# Designing a minibinder against a VapC family toxin

The target is a type II toxin-antitoxin system VapC family toxin from Cytophagales.

Target sequence: MAAGYLSDTNTLIDYLSEKYPTQALEWLDGIYETEAAISVINQIEALGFNFENPEEEQKCLQFVDASVIYPLDDEVVSRTIQLRKQVKIKLPDAIVAATALVHDLQLISRNTADFNKISGLVVINPYELPQS

Starting binder sequence: SKLEAVKEMLERMKEGPPSYDEFRKFINKYFGGDDGDDDDDDDDDDDDDDDDDLSDEELAEILRILAELYEIRAEYLTEKLRARNQ

This is the structural model for those sequences.
């Protein structure tokens, strides 16, 4: 059984818009069959995104509705504060990273440069899967 | 000032949720973006001391108010989603 994963907003949008290569889409399909998980930050960003294709908007609504939504609770707040002291990182990204760290999740994001600074955080970019 | 801005947004959302663009611009203005796109990180923090002067208690309060703002916004969008899907 694979370790748990947390997806950021760009991952969700790119997945639903089928921007990833076929191999990455199939990899994400496998993950999301088990459980899709996002933070409340990503929930709001995804629900507010202007999809050009109504079918993608509907898929987004269904995806978010089926996802585990991690709240910005006290544990995540404390970790976010710690992270912003350790690395220069914008607050929304710090919240997402803190959520992954608190819950021992691997973060799926194309923004590896911002997140690679964070010790203990595993970041996987579906555009750059290490091997398949 | 950041705390005051967040409290004002909270009151604003109680009267009706802002558009996504309004909310995103607010977050970027105070927490996510700066005006210097090509800054080397030093330029952004040298003069104003915003993040360096923000105490842990102030940041925690801001994050808790942000959590409430996100929850209010998410509940609104989710309610509209369920109505459309049913």
């Amino acid at each position: 059984m694979a370790a748990g994963y947390l997806s950021d907003t760009n991952t969700l949008i790119d997945y639903l818009s089928e921007k990833y290569p076929t191999q990455a889409l199939e990899w994400l399909d496998g993950i999301y069959e088990t459980e899709a998980a996002i933070s409340v930050i990503n929930q709001i960003e995804a629900l507010g995104f202007n999809f050009e294709n109504p079918e993608e908007e509907q898929k987004c609504l269904q995806f978010v509705d089926a996802s585990v939504i991690y709240p910005l609770d006290d544990e995540v707040v404390s970790r976010t504060i710690q992270l912003r002291k350790q690395v220069k990182i914008k607050l929304p990204d710090a919240i997402v990273a803190a959520t992954a760290l608190v819950h021992d999740l691997q973060l799926i994001s194309r923004n590896t440069a911002d997140f690679n600074k964070i010790s203990g955080l595993v970041v996987i970019n579906p555009y750059e899967l290490p091997q398949s | 000032s950041k705390l005051e801005a967040v409290k004002e947004m909270l009151e604003r959302m109680k009267e009706g949720p802002p558009s996504y663009d309004e909310f995103r611009k607010f977050i970027n203005k105070y927490f996510g973006g700066d005006d210097g796109d090509d800054d080397d990180d030093d330029d952004d923090d040298d003069d104003d001391d915003d993040d360096d002067d923000l105490s842990d208690e102030e940041l925690a309060e801001i994050l808790r108010i942000l959590a409430e703002l996100y929850e209010i916004r998410a509940e609104y969008l989710t309610e509209k989603l369920r109505a459309r899907n049913q």

All structures and binding effects described here are computed predictions, not measurements.

## Variant 1

Problem: With the starting binder as the parent sequence, is the L63H + L77Y variant predicted to bind more strongly?

Solution: No, it is predicted to be weaker, and no reliable bound structure emerges. In the parent's helix 4, L63 nestles among target V77, T80, I81, L91 and I95, while L77 meets target L47. These hydrophobic sites probably suit leucine better than polar rings, though either mutation could be responsible.

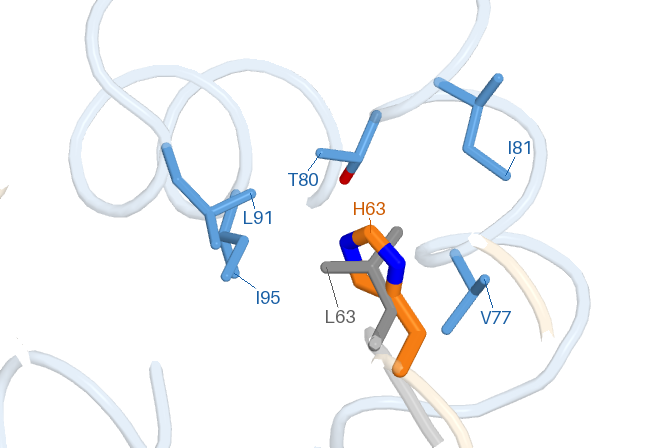
L63H beside target V77, T80, I81, L91 and I95, with the old side chain gray, the new one orange and target residues blue. In every panel, a dashed line is a polar contact in that particular model; the text goes by what most predictions agree on, which may be fewer bonds.

## Variant 2

Problem: Does D34F + Y70F strengthen or weaken the modelled complex?

Solution: It strengthens it. Loop residue D34 only grazes target K90, whereas F34 lies against target I44 and E45, and binder D35 gains a backbone hydrogen bond to E45. In helix 4, F70 keeps tyrosine's contacts with target V40, I41 and I44 and adds L72. Both mutations plausibly improve hydrophobic burial, and this variant becomes the parent sequence.

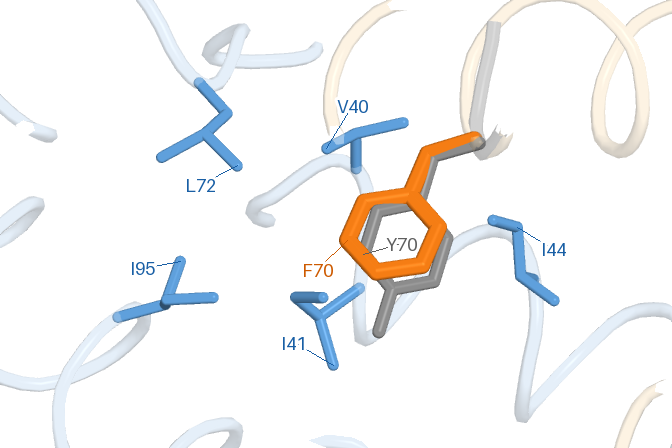
Y70F with target V40, I41, I44, L72 and I95.

## Variant 3

Problem: Predicted gain, loss or no change from D35G + T78Q?

Solution: No change. G35 preserves the loop's hydrogen bond to target E45, which uses the backbone. In helix 4, T78 hardly reaches the target, while Q78 hydrogen-bonds to target Q43 and D65 and touches L47. Those bonds may merely replace bonds to water.

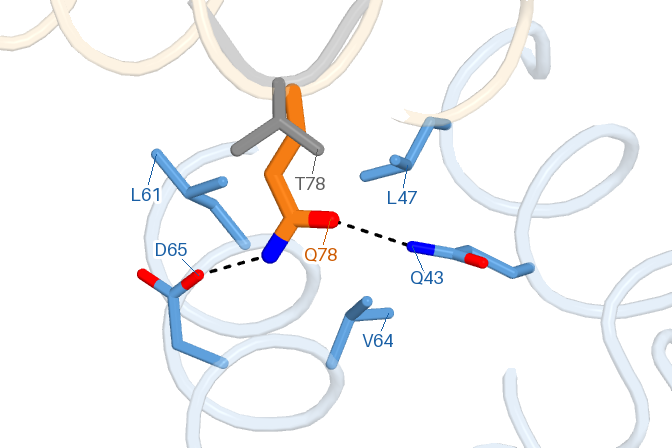
T78Q with target Q43, L47, L61 and D65.

## Variant 4

Problem: What verdict would you give D37E + D39E + T78Q for predicted binding?

Solution: Neutral; predicted binding is flat. Loop positions 37 and 39 keep their charge and have no lasting target contact before or after. Q78 again bonds to target Q43 and D65 without evident benefit.

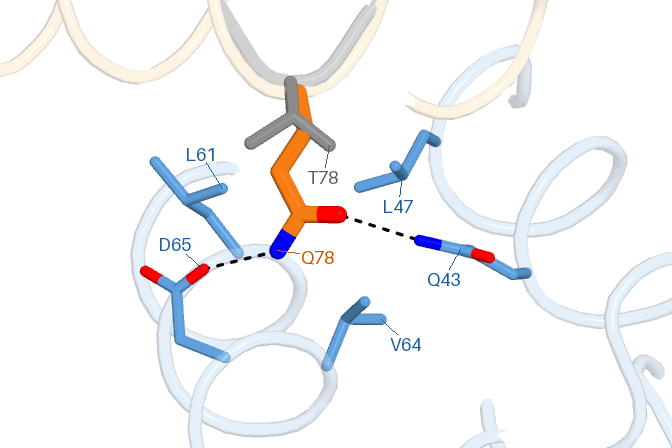
T78Q near target Q43, L47 and D65.

## Variant 5

Problem: Is the D56P + T78Q variant expected to be a stronger binder?

Solution: No, it is expected to bind about as well. Early in helix 4, D56 touches target I81 and forms a salt bridge with target K85; proline only rests against K85. Either that bridge is dispensable or Q78's recurring hydrogen bonds offset its loss.

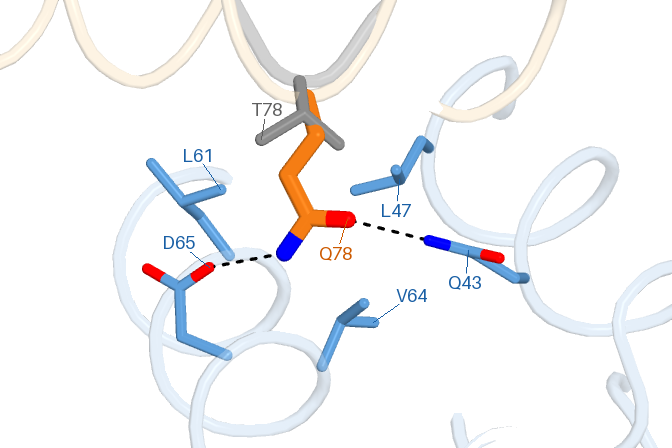
T78Q and its target neighbours Q43, L47 and D65.

## Variant 6

Problem: Does A60V + E71M strengthen or weaken the predicted complex?

Solution: It does neither. In helix 4, valine turns A60's marginal contact with target I81 into proper packing, while methionine loses E71's faint contact with target V40 and P71. Both positions seem peripheral.

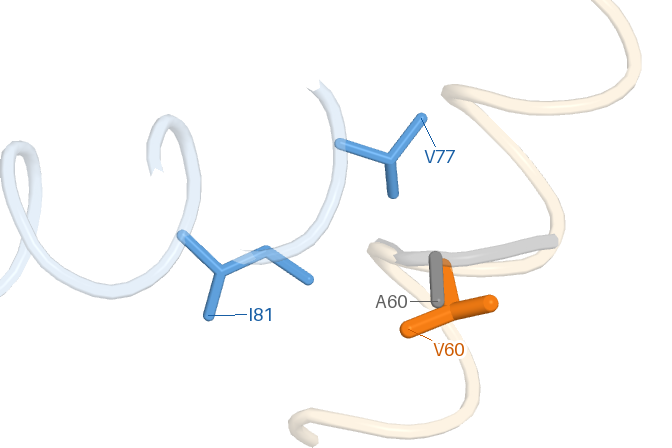
A60V with target V77 and I81.

## Variant 7

Problem: Gain, loss or no change in computed binding from F34Q + A67Y + L81R?

Solution: Loss. Q34 gives up phenylalanine's packing against target I44 and E45. In helix 4, Y67 reaches beyond target L72 to V40 and P71, and R81 forms a salt bridge with target E57 but leaves L47. The binder shifts, losing D35's hydrogen bond and F70's contact with target L72. Removing the F34 ring and crowding position 67 are both plausible causes.

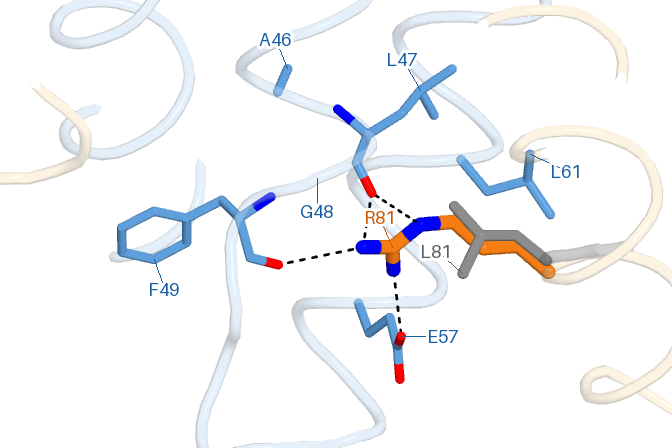
L81R with target L47, E57 and L61.

## Variant 8

Problem: What verdict would you give E71I + A74T for modelled binding?

Solution: Unfavourable; modelled binding goes down. I71 makes no lasting target contact. T74 adds target I44 to alanine's contact with Q43, but binder L77 loses I44. Both new side chains are β-branched, which may suit helix 4 poorly.

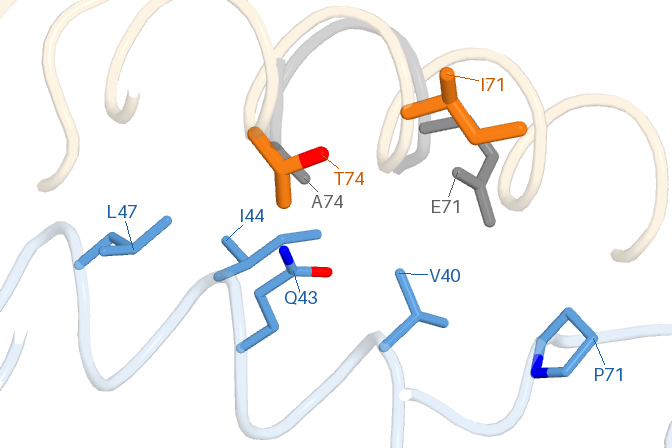
A74T and E71I with target V40, Q43, I44 and P71.

## Variant 9

Problem: Is the D35E + A67L variant predicted to be a stronger binder?

Solution: No, it is predicted to be far weaker, with no dependable bound arrangement. In the parent, D35's backbone bonds to target E45, and A67 sits against target L72. Leucine might crowd that site, or the longer glutamate might meet repulsion from nearby target acids. The result cannot separate these possibilities.

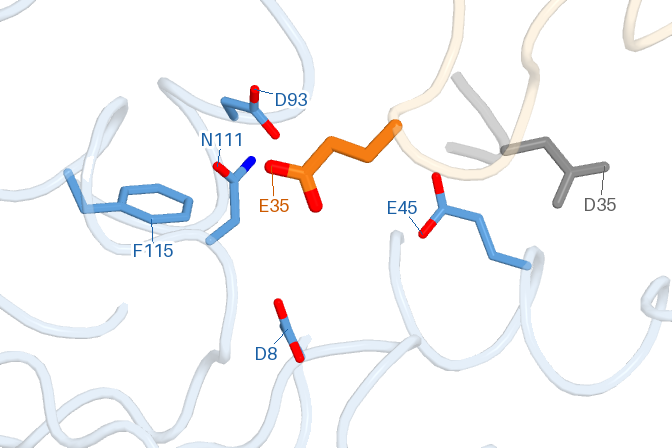
D35E, overlaid on the parent's pose, near target D8, E45 and D93.

## Variant 10

Problem: Does T78L + L81M strengthen or weaken the computed complex?

Solution: It does neither. L78 packs against target L47, which threonine only brushes, and M81 retains leucine's contacts with target L47, E57 and L61. Extra hydrophobic contact on this stretch of helix 4 appears to add little.

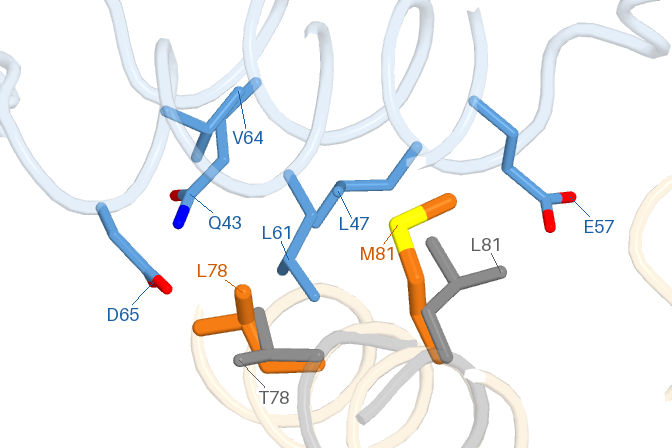
T78L and L81M with target Q43, L47, E57 and L61.

## Variant 11

Problem: Predicted gain, loss or no change from D37E + R73Q?

Solution: A large gain. Position 37 still has no steady target partner, and Q73 in helix 4 touches target I44 as arginine does. However, helix 2 gains contacts: Y20 with target I44 and E45, and F23 with I44.

Replacing a long, charged side chain beside hydrophobic I44 may let these rings settle. D37E's presence in neutral variant 4 points toward R73Q, without isolating it. This variant becomes the parent sequence.

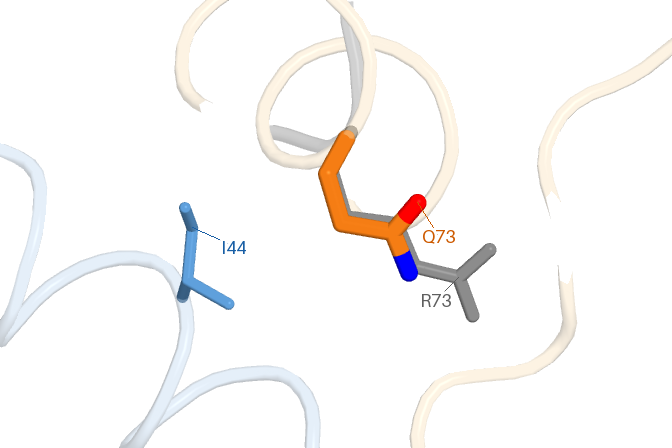
R73Q beside target I44.

## Variant 12

Problem: What verdict would you give G32K + D51E for expected binding?

Solution: Unfavourable; expected binding goes down. Loop position 32 skims target K90 and P92 either way. In helix 3, E51 loses aspartate's packing and salt bridge with target R84, despite having the same charge. That loss may matter, as may placing a lysine near target K90.

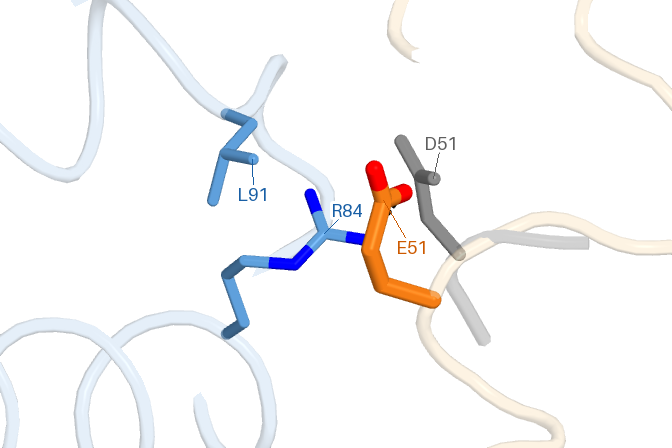
D51E with target R84 and L91.

## Variant 13

Problem: Is the Y20S + A74F variant a stronger binder in the prediction?

Solution: No, it is predicted to be much weaker. Y20 covers target I44, E45 and G48, whereas serine scarcely reaches G48. F74 adds target L47 to its Q43 contact, but binder L77 loses target I44 and binder R82 loses target L61. Stripping a ring from helix 2 and wedging one under helix 4 could both hurt.

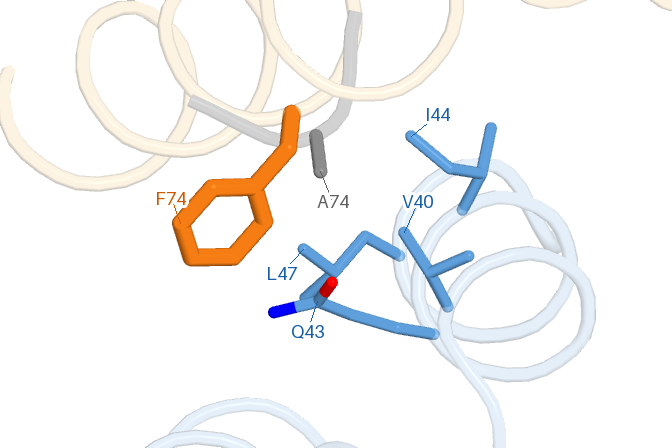
A74F with target V40, Q43, I44 and L47.

## Variant 14

Problem: Does D56Y + Q73Y strengthen or weaken the modelled complex?

Solution: It does neither. Y56 still touches target I81 and trades the K85 salt bridge for a hydrogen bond to target S78. Y73 keeps the contact with target I44, though binder Y20 loses target E45. Position 73 apparently tolerates a large, uncharged side chain.

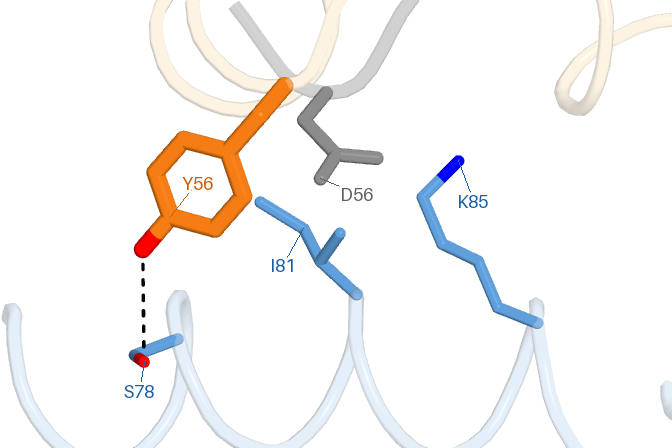
D56Y with target S78, I81 and K85.

## Variant 15

Problem: Gain, loss or no change in predicted binding from D35G + G36A + D51L?

Solution: Gain. G35 keeps the backbone bond to target E45, and A36 reaches target F49, which glycine does not. L51 gives up the salt bridge to target R84, but makes a backbone hydrogen bond to it and packs against target L91.

Since D35G appears in neutral variant 3, the new nonpolar contacts are the likelier explanation. All three mutations enter the parent sequence.

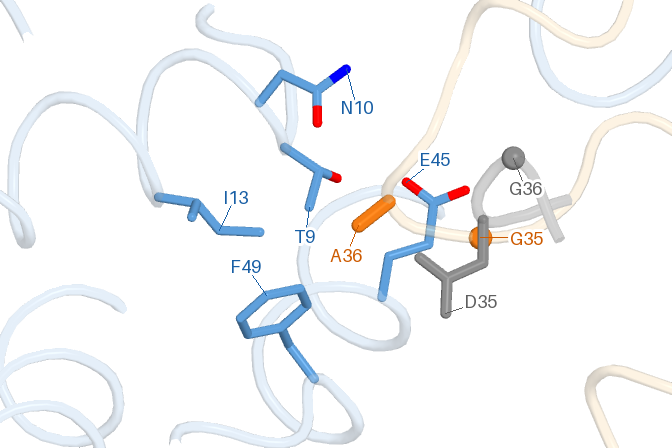
D35G and G36A near target E45 and F49, with the previous binder overlaid on the new pose.

## Variant 16

Problem: What verdict would you give K80V + L81M for computed binding?

Solution: Neutral; computed binding is flat. Position 80 in helix 4 stays clear of the target with either residue. Methionine, similar to leucine in size and hydrophobicity, again keeps the contacts with target L47, E57 and L61.

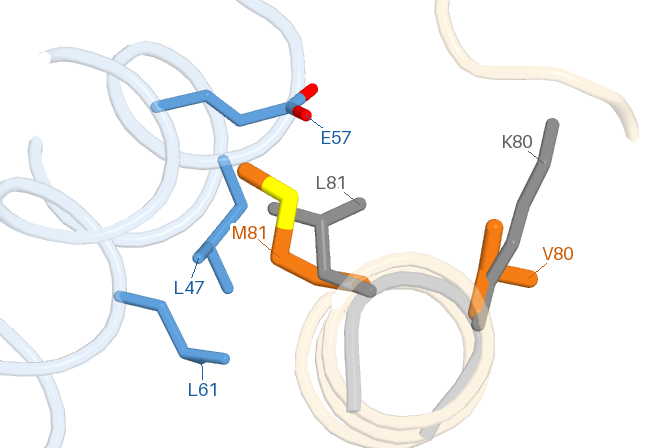
L81M and K80V with target L47, E57 and L61.

## Variant 17

Problem: Is the E4A + T78Q variant predicted to be a stronger binder?

Solution: No, predicted binding is about the same. Position 4 in helix 1 engages no target residue before or after. Q78 bonds to target Q43 and D65, and binder D52 gains a salt bridge with target R84, but extra polar contacts need not bring a net benefit.

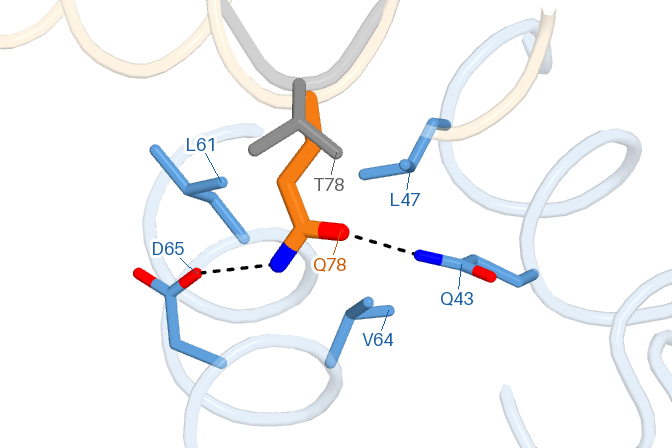
T78Q beside target Q43, L47, L61 and D65.

## Variant 18

Problem: Does A67R + L81K strengthen or weaken the predicted complex?

Solution: It does neither. R67 keeps contact with target L72, hydrogen-bonds to its backbone and pairs with target D74, while binder R64 loses its own D74 salt bridge. One bridge thus replaces another, and position 67 can evidently hold a long, flexible residue. K81 retains packing with target L47 and L61 and adds a salt bridge to E57.

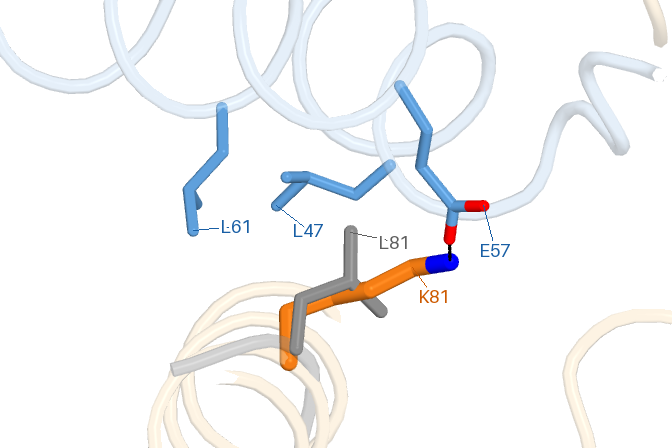
L81K with target L47, E57 and L61.

## Variant 19

Problem: Predicted gain, loss or no change from L59I + F70T + E71P?

Solution: A large loss. I59 keeps target I81 but loses R84, and T70 keeps target V40 and I44 but loses I41 and L72. Binder P71 barely reaches target V40, and a mid-helix proline probably distorts helix 4. The loop suffers too: F34 leaves target I44 and P92, and A36 leaves target F49. The smaller residue at 70 and the proline are both likely contributors.

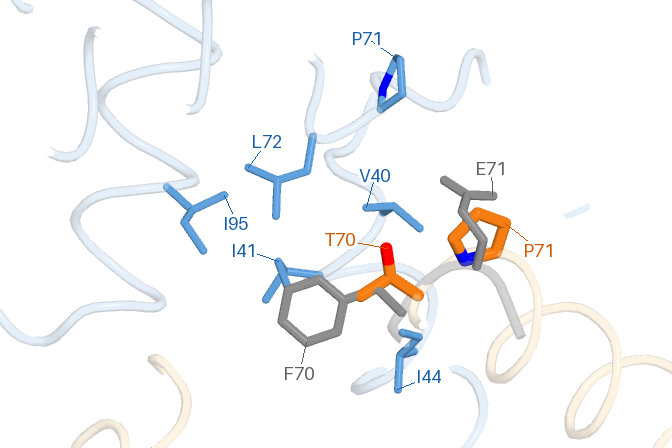
F70T and E71P with target V40, I41, I44, P71 and L72.

## What this target wants from a binder

The best design is variant 15, predicted to bind far better than the start. It carries D34F + D35G + G36A + D37E + D51L + Y70F + R73Q.

Final binder sequence: SKLEAVKEMLERMKEGPPSYDEFRKFINKYFGGFGAEDDDDDDDDDDDDDLDDLSDEELAEILRILAELFEIQAEYLTEKLRARNQ

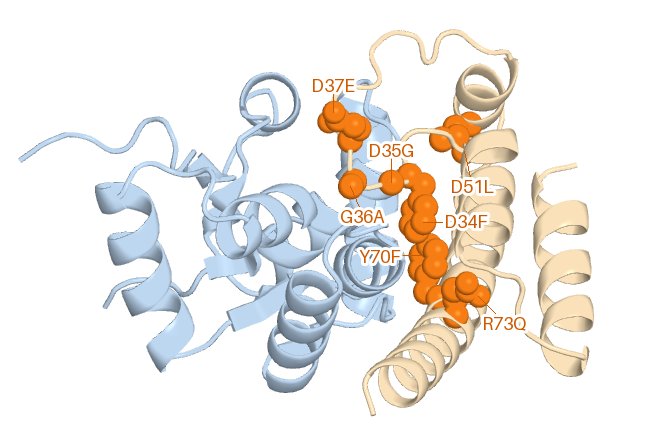
The final complex, with the target pale blue, the binder pale orange and side chains that differ from the start as orange spheres.

The predictions favour hydrophobic coverage of two target regions. Around target I44, they favour aromatic binder residues Y20, F23, F34 and F70, with L77 alongside and an uncharged glutamine or tyrosine at 73. Around target I81 and L91, they favour leucines at 51, 59 and 63, plus F31. In the binder loop, G35 supplies a backbone bond to target E45, and A36 meets target F49. Because the mutations come in groups, individual contributions remain inferences.

The edges are more permissive in the models. Binder position 81 accepts leucine, methionine or lysine, and new hydrogen bonds or salt bridges from 67, 78 and 81 bring no predicted gain.

The predictions argue against shrinking the aromatics at 20, 34 and 70, putting polar rings at 63 and 77, enlarging A74 or placing proline in the middle of helix 4. Leucine and tyrosine at 67 also appear only in variants predicted to be weaker, although arginine is tolerated there.